# Side-chain swaps in a minibinder against a nucleotidyltransferase domain-containing protein

The target was a nucleotidyltransferase domain-containing protein from a Solirubrobacterales bacterium.

Target sequence: MRVMAKLDDRSPSVELTEESLARLAAAFDRDGVVSASLIGSQATGAAGPLSDIDLAVWLDPELDRGLDLQLNLIATASRALATDEVDLVILNDAPPLLRQRAIASQRVVLDRDPKARLRLEARALIEYLDTKPLRAELARGLGNRLAEGRFGRP

Starting binder sequence: MSEEKRRILARKMRRAAKKAVLSGISSEEEAEEFKRYYLRQAGENPEYSRIFNRSAREFKEKFRKNQ

Computed backbone of the complex, before any changes:
Amino acid sequence: MRVMAKLDDRSPSVELTEESLARLAAAFDRDGVVSASLIGSQATGAAGPLSDIDLAVWLDPELDRGLDLQLNLIATASRALATDEVDLVILNDAPPLLRQRAIASQRVVLDRDPKARLRLEARALIEYLDTKPLRAELARGLGNRLAEGRFGRP
Amino acid sequence: MSEEKRRILARKMRRAAKKAVLSGISSEEEAEEFKRYYLRQAGENPEYSRIFNRSAREFKEKFRKNQ
């Protein structure tokens, strides 16, 4: 891979180490944070040298959560990890499918309130399962109407 | 919004576009759900929606050429 040799230059930007993860955990160890995790390829060990760093957080449900907070958290993580190649999802507000993917791959690096995290994750799983039967039922209902030629009729 | 936050959001839109394209390979419903979620975060500033859409087109074309 001649193109890839240029990308494997001797100056790699950042590698996740126990020290860098400790800096990340310390930066997020504050009121309002329930937990912080690595997710995706960095968490599963499938990351290459140029892979993104994907993070997930559970926050206190009582916090006002908006775009500005999310961007502040990304900036904080970028400084702690010394790289701009960071993204973050606030699990409290993520869609059920995105949330379940994150939880399934996560490696928890800060767990300030493990009981709260487990309660949030249990509730998230219930919400995810509730969407699966409905989606399958809607698909069957549409298929049945098309097969009967009764589309749009009472 | 500060220049730092603008840069972070632009990068987030580009990354979200890539994730949405890759998700669409296995599930169109999932890709659409991710797209709606990330575009909602773009707010009413069309610059970020344009970044997302342009990046999605570029990633799709790059993926097709590598087939």
């Amino acid at each position: 891979m001649r193109v890839m040799a240029k990308l494997d230059d001797r100056s790699p930007s950042v590698e996740l180490t126990e020290e860098s993860l400790a800096r990340l955990a310390a930066a997020f160890d504050r009121d309002g944070v329930v937990s912080a995790s690595l997710i995706g390829s960095q968490a599963t060990g499938a990351a290459g040298p140029l892979s993104d760093i994907d993070l997930a957080v559970w926050l206190d449900p009582e916090l006002d959560r908006g775009l500005d907070l999310q961007l502040n958290l990304i900036a904080t993580a970028s400084r702690a990890l010394a790289t701009d190649e960071v993204d973050l999802v606030i699990l409290n507000d993520a869609p059920p499918l995105l949330r379940q993917r994150a939880i399934a791959s996560q490696r928890v690096v800060l767990d300030r309130d493990p009981k709260a995290r487990l309660r949030l994750e249990a509730r998230a799983l219930i919400e995810y399962l509730d969407t699966k039967p409905l989606r399958a039922e809607l698909a069957r209902g549409l298929g049945n109407r098309l097969a009967e030629g009764r589309f749009g009729r009472p | 919004m500060s220049e730092e936050k603008r840069r972070i959001l632009a990068r987030k839109m580009r990354r979200a576009a890539k994730k949405a394209v890759l998700s669409g390979i296995s599930s169109e419903e999932e890709a659409e759900e991710f797209k709606r979620y990330y575009l909602r975060q773009a707010g009413e500033n069309p610059e970020y929606s344009r970044i997302f859409n342009r990046s999605a087109r570029e990633f799709k074309e790059k993926f097709r050429k590598n087939q």

All structures and binding effects described here were inferred by computation, not observed in experiments.

## 1. Variant R11Q/R15K/K19A/F34M

R11Q/R15K/K19A/F34M left predicted binding about the same as in the starting design and was not kept. In binder helix 1, A19 lost the lysine's salt bridges to target D54 and D87, while K15 retained the bridge to target D52 and traded E85 for D54, possibly compensating. Binder Q11 hydrogen-bonded to the target's D84 backbone. In helix 2, M34 lost the phenylalanine's contact with target L98.

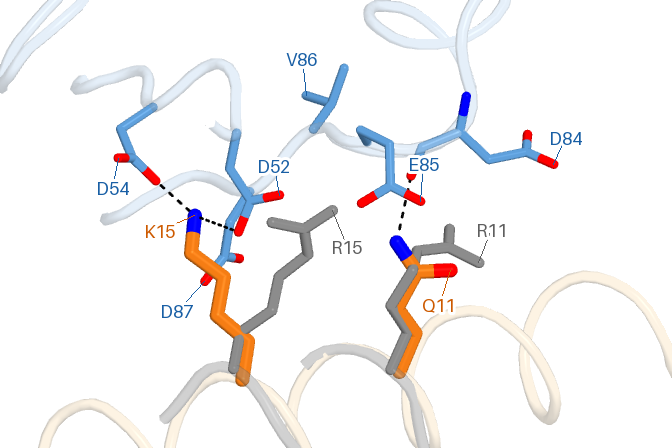
R15K and R11Q, with old side chains in gray, new ones in orange, and target residues including D52, D54, D84 and E85 in blue. In every panel, a dashed line is a polar contact in that particular model; some don't hold up in repeat predictions, and the text doesn't count them.

## 2. Variant E30L

Predicted affinity was essentially unchanged by E30L, which was not adopted. The helix 2 glutamate had rested against target L97 and formed a salt bridge with R101, whereas leucine lay against both. Binder E33 gained hydrogen bonds to the target backbone at L97 and L98, and binder Y38 bonded to target D87. These gains may have offset the lost charge pair.

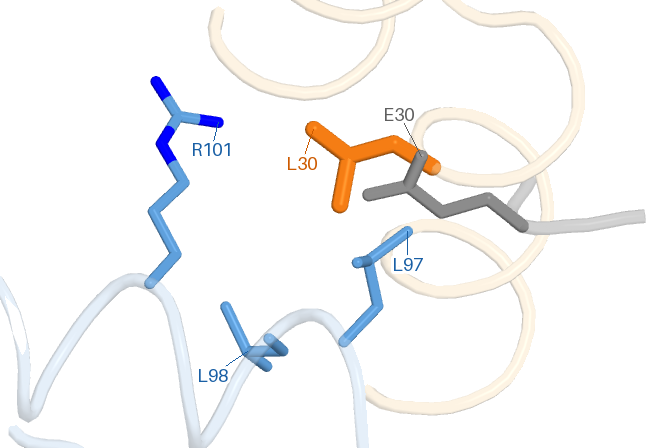
E30L beside target L97, L98 and R101.

## 3. Variant K12I/E29R/E33M

K12I/E29R/E33M was predicted to bind far worse and was discarded. Binder K12 had formed a salt bridge with target D87 and hydrogen bonds with Q70 and the L88 backbone, but isoleucine reached only target I74. Binder E29 and E33 had both engaged target R135, the latter through a salt bridge, and neither replacement did. Losing polar contacts on both helices probably explained the decline, although no single swap could be blamed.

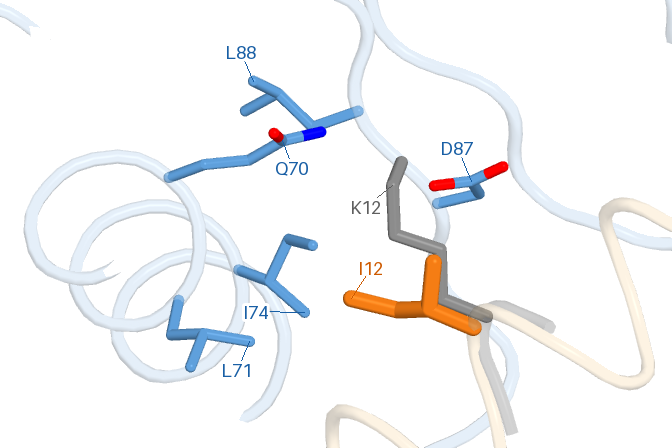
K12I with target Q70, I74, D87 and L88.

## 4. Variant R15K/K19R/S26D/F34M

The predicted effect of R15K/K19R/S26D/F34M was neutral, so the starting design stood. Binder R19 preserved the salt bridges to target D54 and D87, suggesting that either basic side chain suited this acidic patch. Binder K15 kept the bridge to target E85, lost the one to D52 and bonded to the V86 backbone. Binder D26 had no lasting partner, and M34 only grazed target L98.

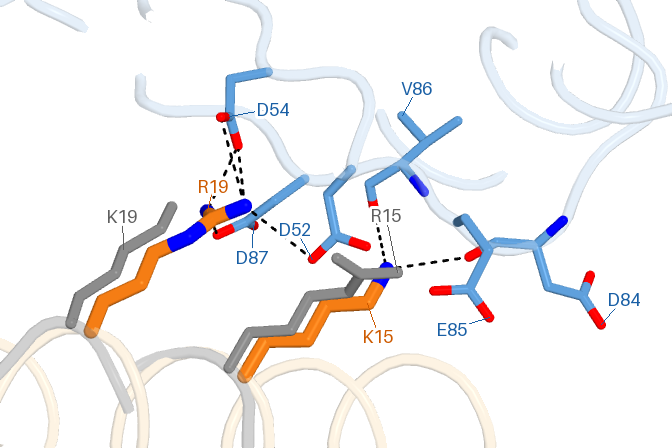
R15K and K19R near target D52, D54, E85 and D87.

## 5. Variant K5A/I8V/R11Q/S23I

Predicted binding was much weaker with K5A/I8V/R11Q/S23I, and the variant was dropped. It could not be placed reliably on the target, so its contacts were unknown. Previously, binder K5 had engaged target D68, L71 and N72, and binder I8 had sat against target L71, I74 and A75. Shortening both may have loosened the hold on that target helix, though the other swaps could also have contributed.

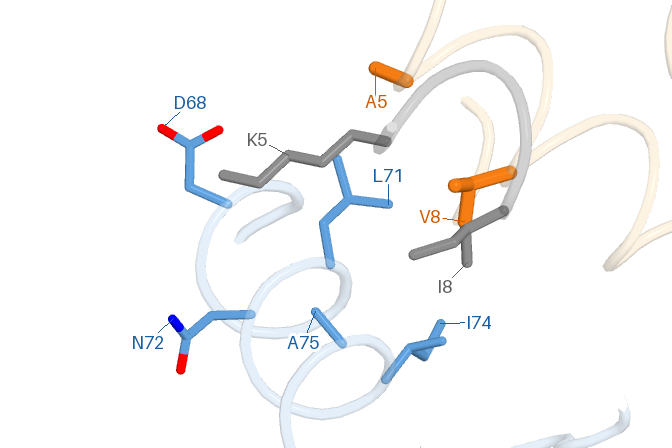
I8V and K5A with target D68, L71, N72, I74 and A75.

## 6. Variant F34I

F34I alone made no appreciable difference to predicted affinity and was not retained. The binder's phenylalanine had leaned on target L98, while the smaller isoleucine made no persistent contact. The aromatic ring therefore appeared dispensable.

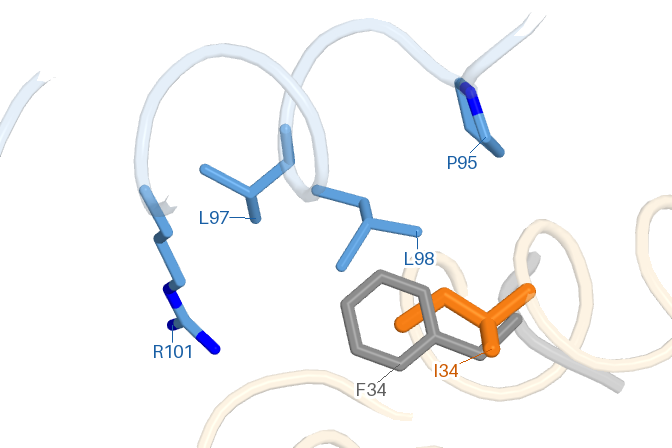
F34I near target P95, L97, L98 and R101.

## 7. Variant R15K

R15K was predicted to bind about as well as the starting design, which remained the best design so far. Arginine had paired with target D52 and E85. Lysine kept only the E85 salt bridge but hydrogen-bonded to the target backbone at D84 and V86, apparently an even trade. Elsewhere, binder Y38 gained a hydrogen bond to target D87.

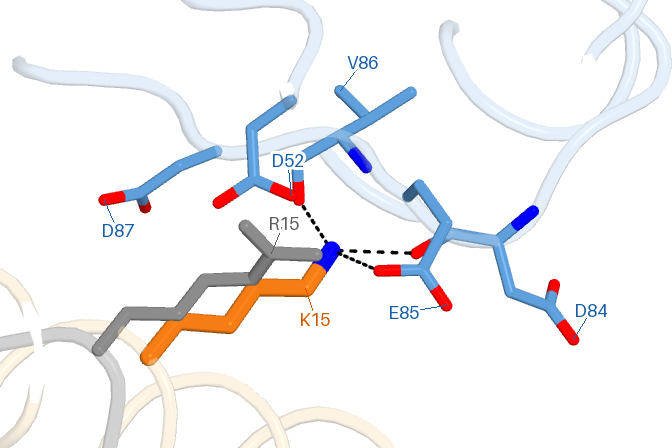
R15K among target D52, D84, E85 and V86.

## 8. Variant I8Q/L9I/K12Q/R15K

With I8Q/L9I/K12Q/R15K, predicted affinity was far lower, and the swaps were rejected. Binder Q8 lost contact with target I74 and A75, and binder I9 with target L71. Binder Q12 touched target I74 without the lysine's polar bonds, while binder K15 exchanged salt bridges for backbone hydrogen bonds. The binder also shifted, and its K5 lost the bond to target N72. A poorer fit to the target's hydrophobic helix face was a plausible cause, but the swaps were not separated.

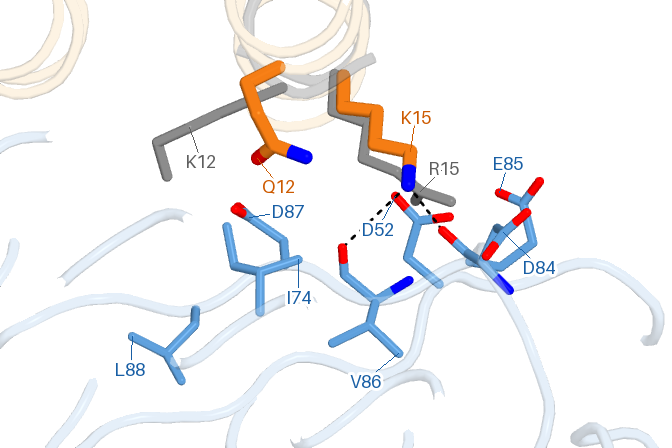
R15K and K12Q with target I74, D84, V86 and D87.

## 9. Variant K5H/S23A/E30L

With K5H/S23A/E30L, predicted binding was stronger, making this the best design so far. Binder H5 gave up the salt bridge to target D68 but lay against D68 and L71 and kept the hydrogen bond to N72. Binder L30 lost the salt bridge to target R101 but covered L97, L98 and R101, a largely nonpolar setting suited to leucine. Binder A23 lost a marginal contact with target R101.

Binder E29 and E33 also gained contacts with target L97 and P96, respectively. Since E30L alone had been neutral, the gain presumably involved the other swaps or the combination.

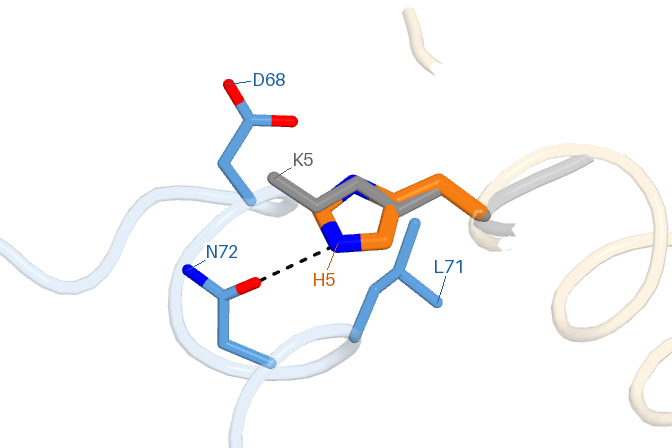
K5H beside target D68, L71 and N72.

## 10. Variant K12Q

The predicted effect of K12Q was positive, and the swap was carried forward. Glutamine surrendered the lysine's salt bridge to target D87 and its hydrogen bonds to Q70 and the L88 backbone. It stayed against target I74, rested on D87 and bonded to the V86 backbone, which binder R15 released. Binder Y37 took up a hydrogen bond to target Q70.

A neutral amide may have suited this boundary between hydrophobic and acidic surfaces. The same swap had been part of the large loss in variant 8, suggesting that the accompanying swaps or the different background mattered there.

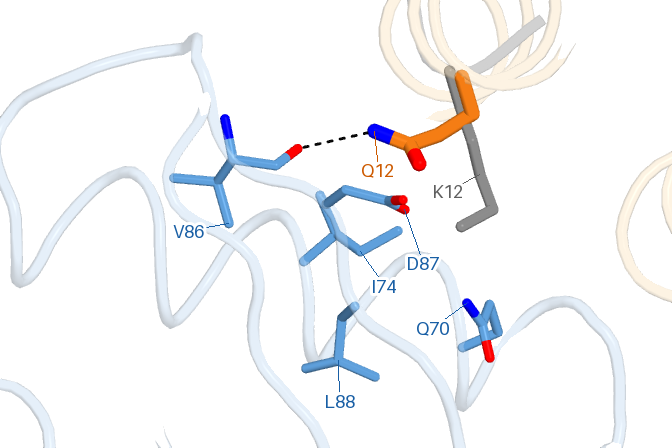
K12Q with target Q70, I74, V86, D87 and L88.

## 11. Variant L30V/E33K/F34W/Q41S

L30V/E33K/F34W/Q41S was predicted to bind much worse than the best design so far and was set aside. Binder E33 had hydrogen-bonded to the backbone of target L97 and L98, near the start of a helix, where exposed amide groups generally favor a carboxylate. Lysine cannot accept such bonds and only brushed target P95 and L98. Binder V30 lost target L98 and R101, and binder S41 scarcely reached target Q70, while binder W34 kept the L98 contact. Several of these losses along helix 2 may have added up.

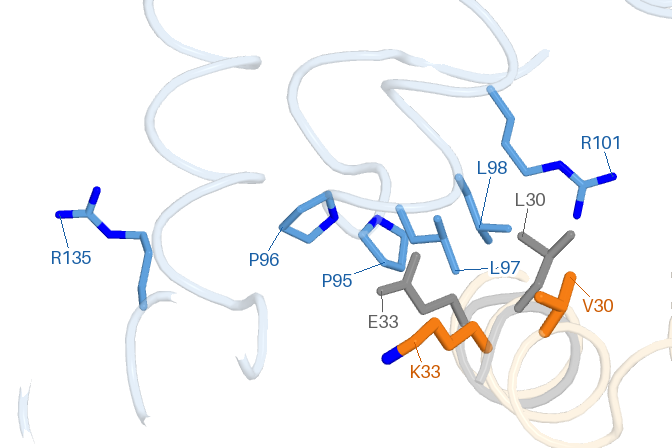
E33K and L30V near target P95, L97, L98 and R101.

## 12. Variant H5K/Q12K/F34I/R36E

H5K/Q12K/F34I/R36E gave similar predicted affinity and was not adopted. Binder K5 and K12 recovered their salt bridges to target D68 and D87, respectively. Binder I34 made only slight contact with target L98, and binder E36 lost the arginine's contact with target P95. The contacts did not explain why undoing two retained swaps cost nothing in this combination.

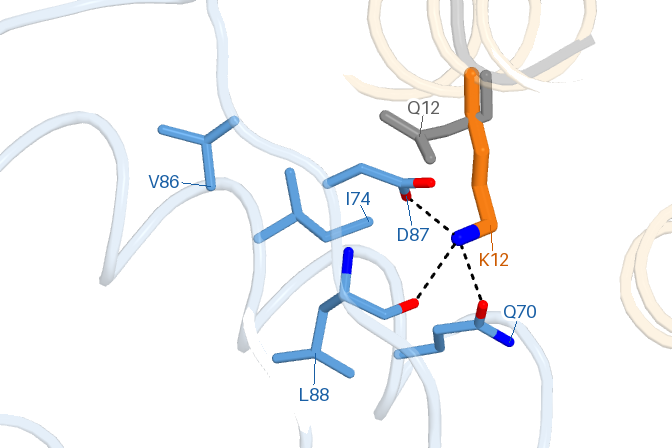
Q12K among target Q70, I74, D87 and L88.

## 13. Variant R15I/L22Y/F34I/K35R

Predicted affinity was higher for R15I/L22Y/F34I/K35R, which became the best design so far. Binder R15 had formed salt bridges with target D52 and E85, whereas isoleucine simply lay against target D52 and D87. New hydrogen bonds joined binder Q12 to target D87 and binder Q41 to target Q70, which binder Y37 released.

Binder positions 22 and 35 had no stable target contact before or after, and I34 only skimmed target L98. The compact isoleucine at position 15 may have let nearby polar groups settle better, but its contribution was not isolated.

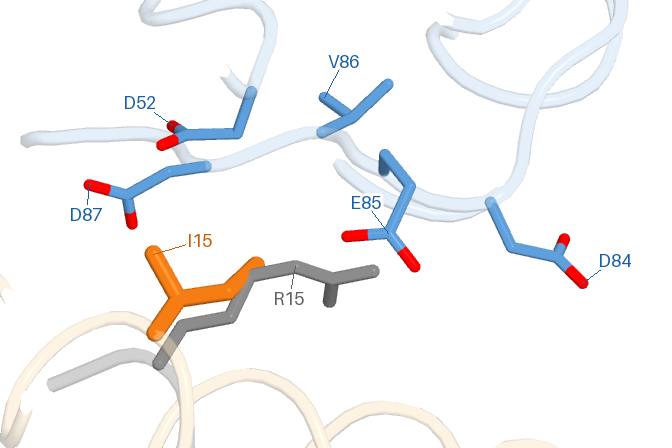
R15I with target D52, E85 and D87.

## 14. Variant K62E

K62E had a neutral predicted effect and was not kept. Neither side chain at this position in binder helix 3 engaged the target, which probably explained why the charge reversal was tolerated.

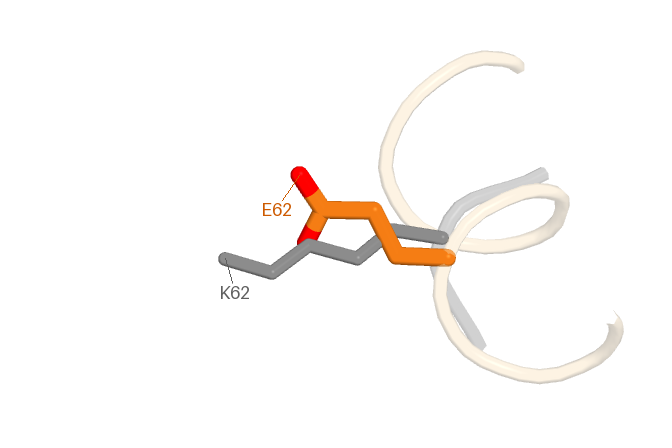
K62E, with no target residue close enough to be drawn.

## 15. Variant K18R

Predicted binding held steady with K18R, leaving the best design so far in place. The helix 1 lysine had lacked a regular partner, while arginine formed a salt bridge with target D52. Water competes for exposed charges, which may be why the new pair brought no clear benefit.

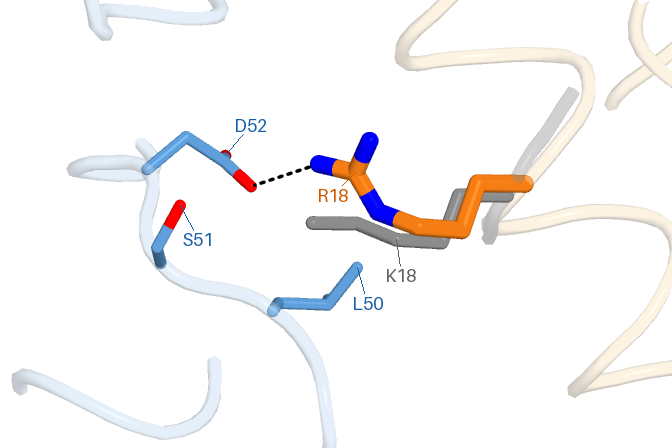
K18R near target L50, S51 and D52.

## 16. Variant S27D

S27D left predicted affinity about level and was not carried forward. Serine in this binder loop had made glancing contact with target L97, and aspartate instead formed a salt bridge with target R101. The cost of ordering flexible partners may have cancelled their attraction.

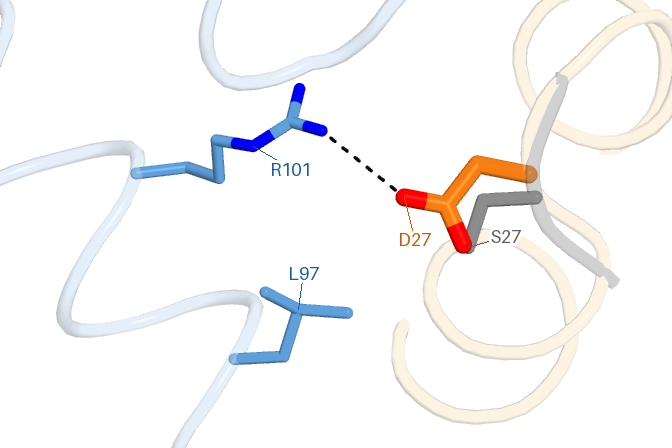
S27D beside target L97 and R101.

## 17. Variant I15R/I34E/Y38M/Q41M

The predicted effect of I15R/I34E/Y38M/Q41M was negative, and the variant was discarded. Binder Y38 and Q41 had hydrogen-bonded to target D87 and Q70, respectively. Methionine at 38 lost contact, while methionine at 41 lay against target L67 and Q70 without a hydrogen bond. Binder E34 placed a charge against hydrophobic target L98. These changes may have outweighed the salt bridges from binder R15 to target D52 and D87, or the loss of I15 may itself have been costly.

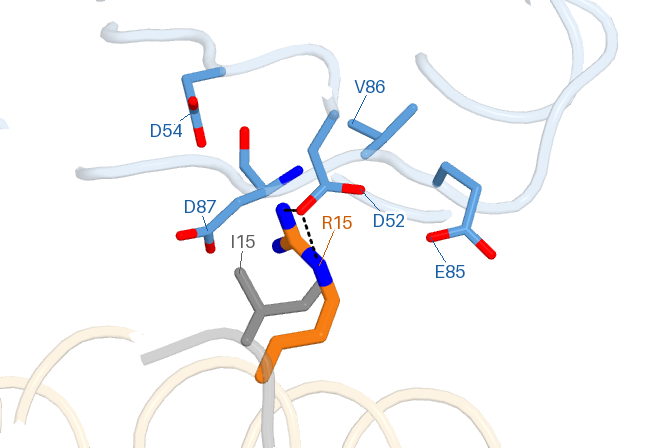
I15R among target D52, D54, E85 and D87.

## 18. Variant K18R/S27D/F59A

K18R/S27D/F59A was predicted to bind about equally well and was not retained. Binder R18 and D27 again formed salt bridges with target D52 and R101, apparently adding no more together than separately. Binder position 59, in helix 3, had no sustained target contact as either phenylalanine or alanine. The hydrogen bond to target Q70 passed from binder Q41 to Y37.

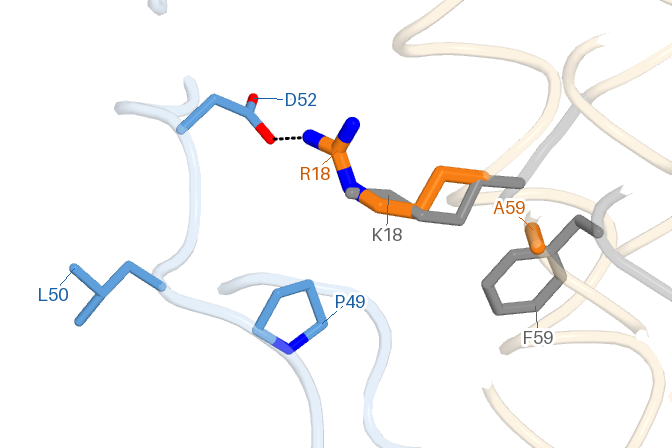
K18R and F59A, with target P49, L50 and D52.

## 19. Variant S26T

Predicted binding was effectively the same with S26T, and the swap was left out. Neither serine nor threonine at this end of binder helix 1 held a target contact, so the extra methyl group probably had little to act on.

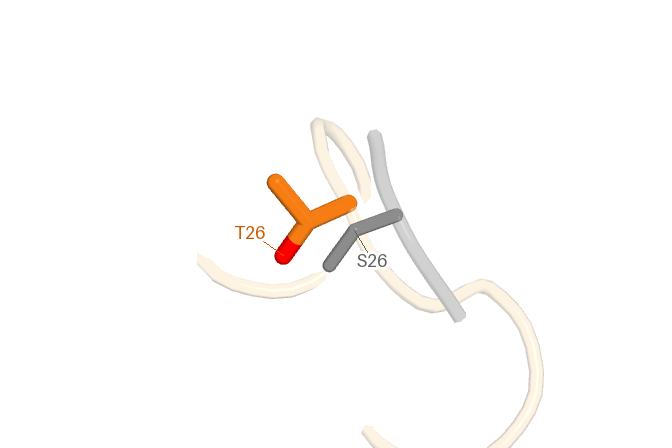
S26T, with no target residue near enough to show.

## Final design

The overall best was variant 13, which carried K5H/K12Q/R15I/L22Y/S23A/E30L/F34I/K35R, accumulated through variants 9, 10 and 13. Its predicted binding was far stronger than that of the starting design, and its interface was modelled with confidence.

Final binder sequence: MSEEHRRILARQMRIAAKKAVYAGISSEELAEEIRRYYLRQAGENPEYSRIFNRSAREFKEKFRKNQ

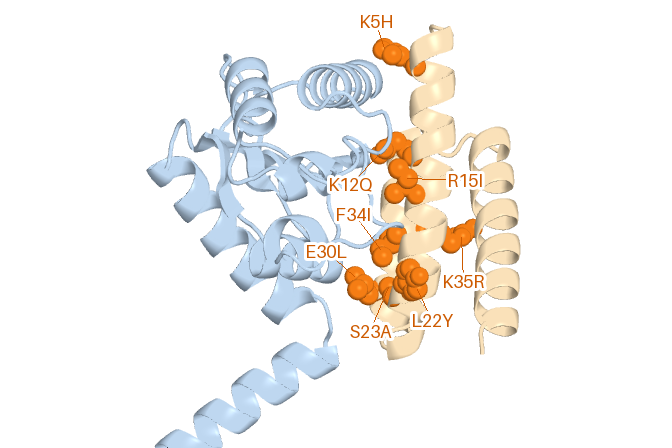
The whole final complex, with the target in pale blue, the binder in pale orange and side chains that differ from the start as orange spheres.

## What the predictions favored

On binder helix 1, the predictions favored hydrophobic I8 and L9 against the target helix bearing L67, L71, I74 and A75, with histidine or lysine at binder position 5 reaching target D68 and N72. The target's acidic patch around D52, D54 and D87 did not require positive charge at every facing position. The preferred binder combined glutamine at 12 and isoleucine at 15 with salt bridges from K19, although even that lysine was replaceable in one combination.

On binder helix 2, the favored arrangement put leucine at 30 against target L97, L98 and R101, and glutamate at 33 on the target's L97 and L98 backbone. Binder Y37 spread its ring across target V89, D93, A94, P95 and L98, though it was never swapped. Binder Y38 and Q41 supplied hydrogen bonds to target D87 and Q70, while binder position 34 needed no aromatic ring.

The changes to avoid, all inferred from combined swaps, were shrinking binder positions 5 and 8, making position 8 polar, replacing E33, and putting nonpolar side chains at 12, 38 and 41. Extra salt bridges from binder positions 18 and 27 brought no predicted gain. Overall, the predictions favored close hydrophobic fit and well-placed hydrogen bonds over additional charge pairs.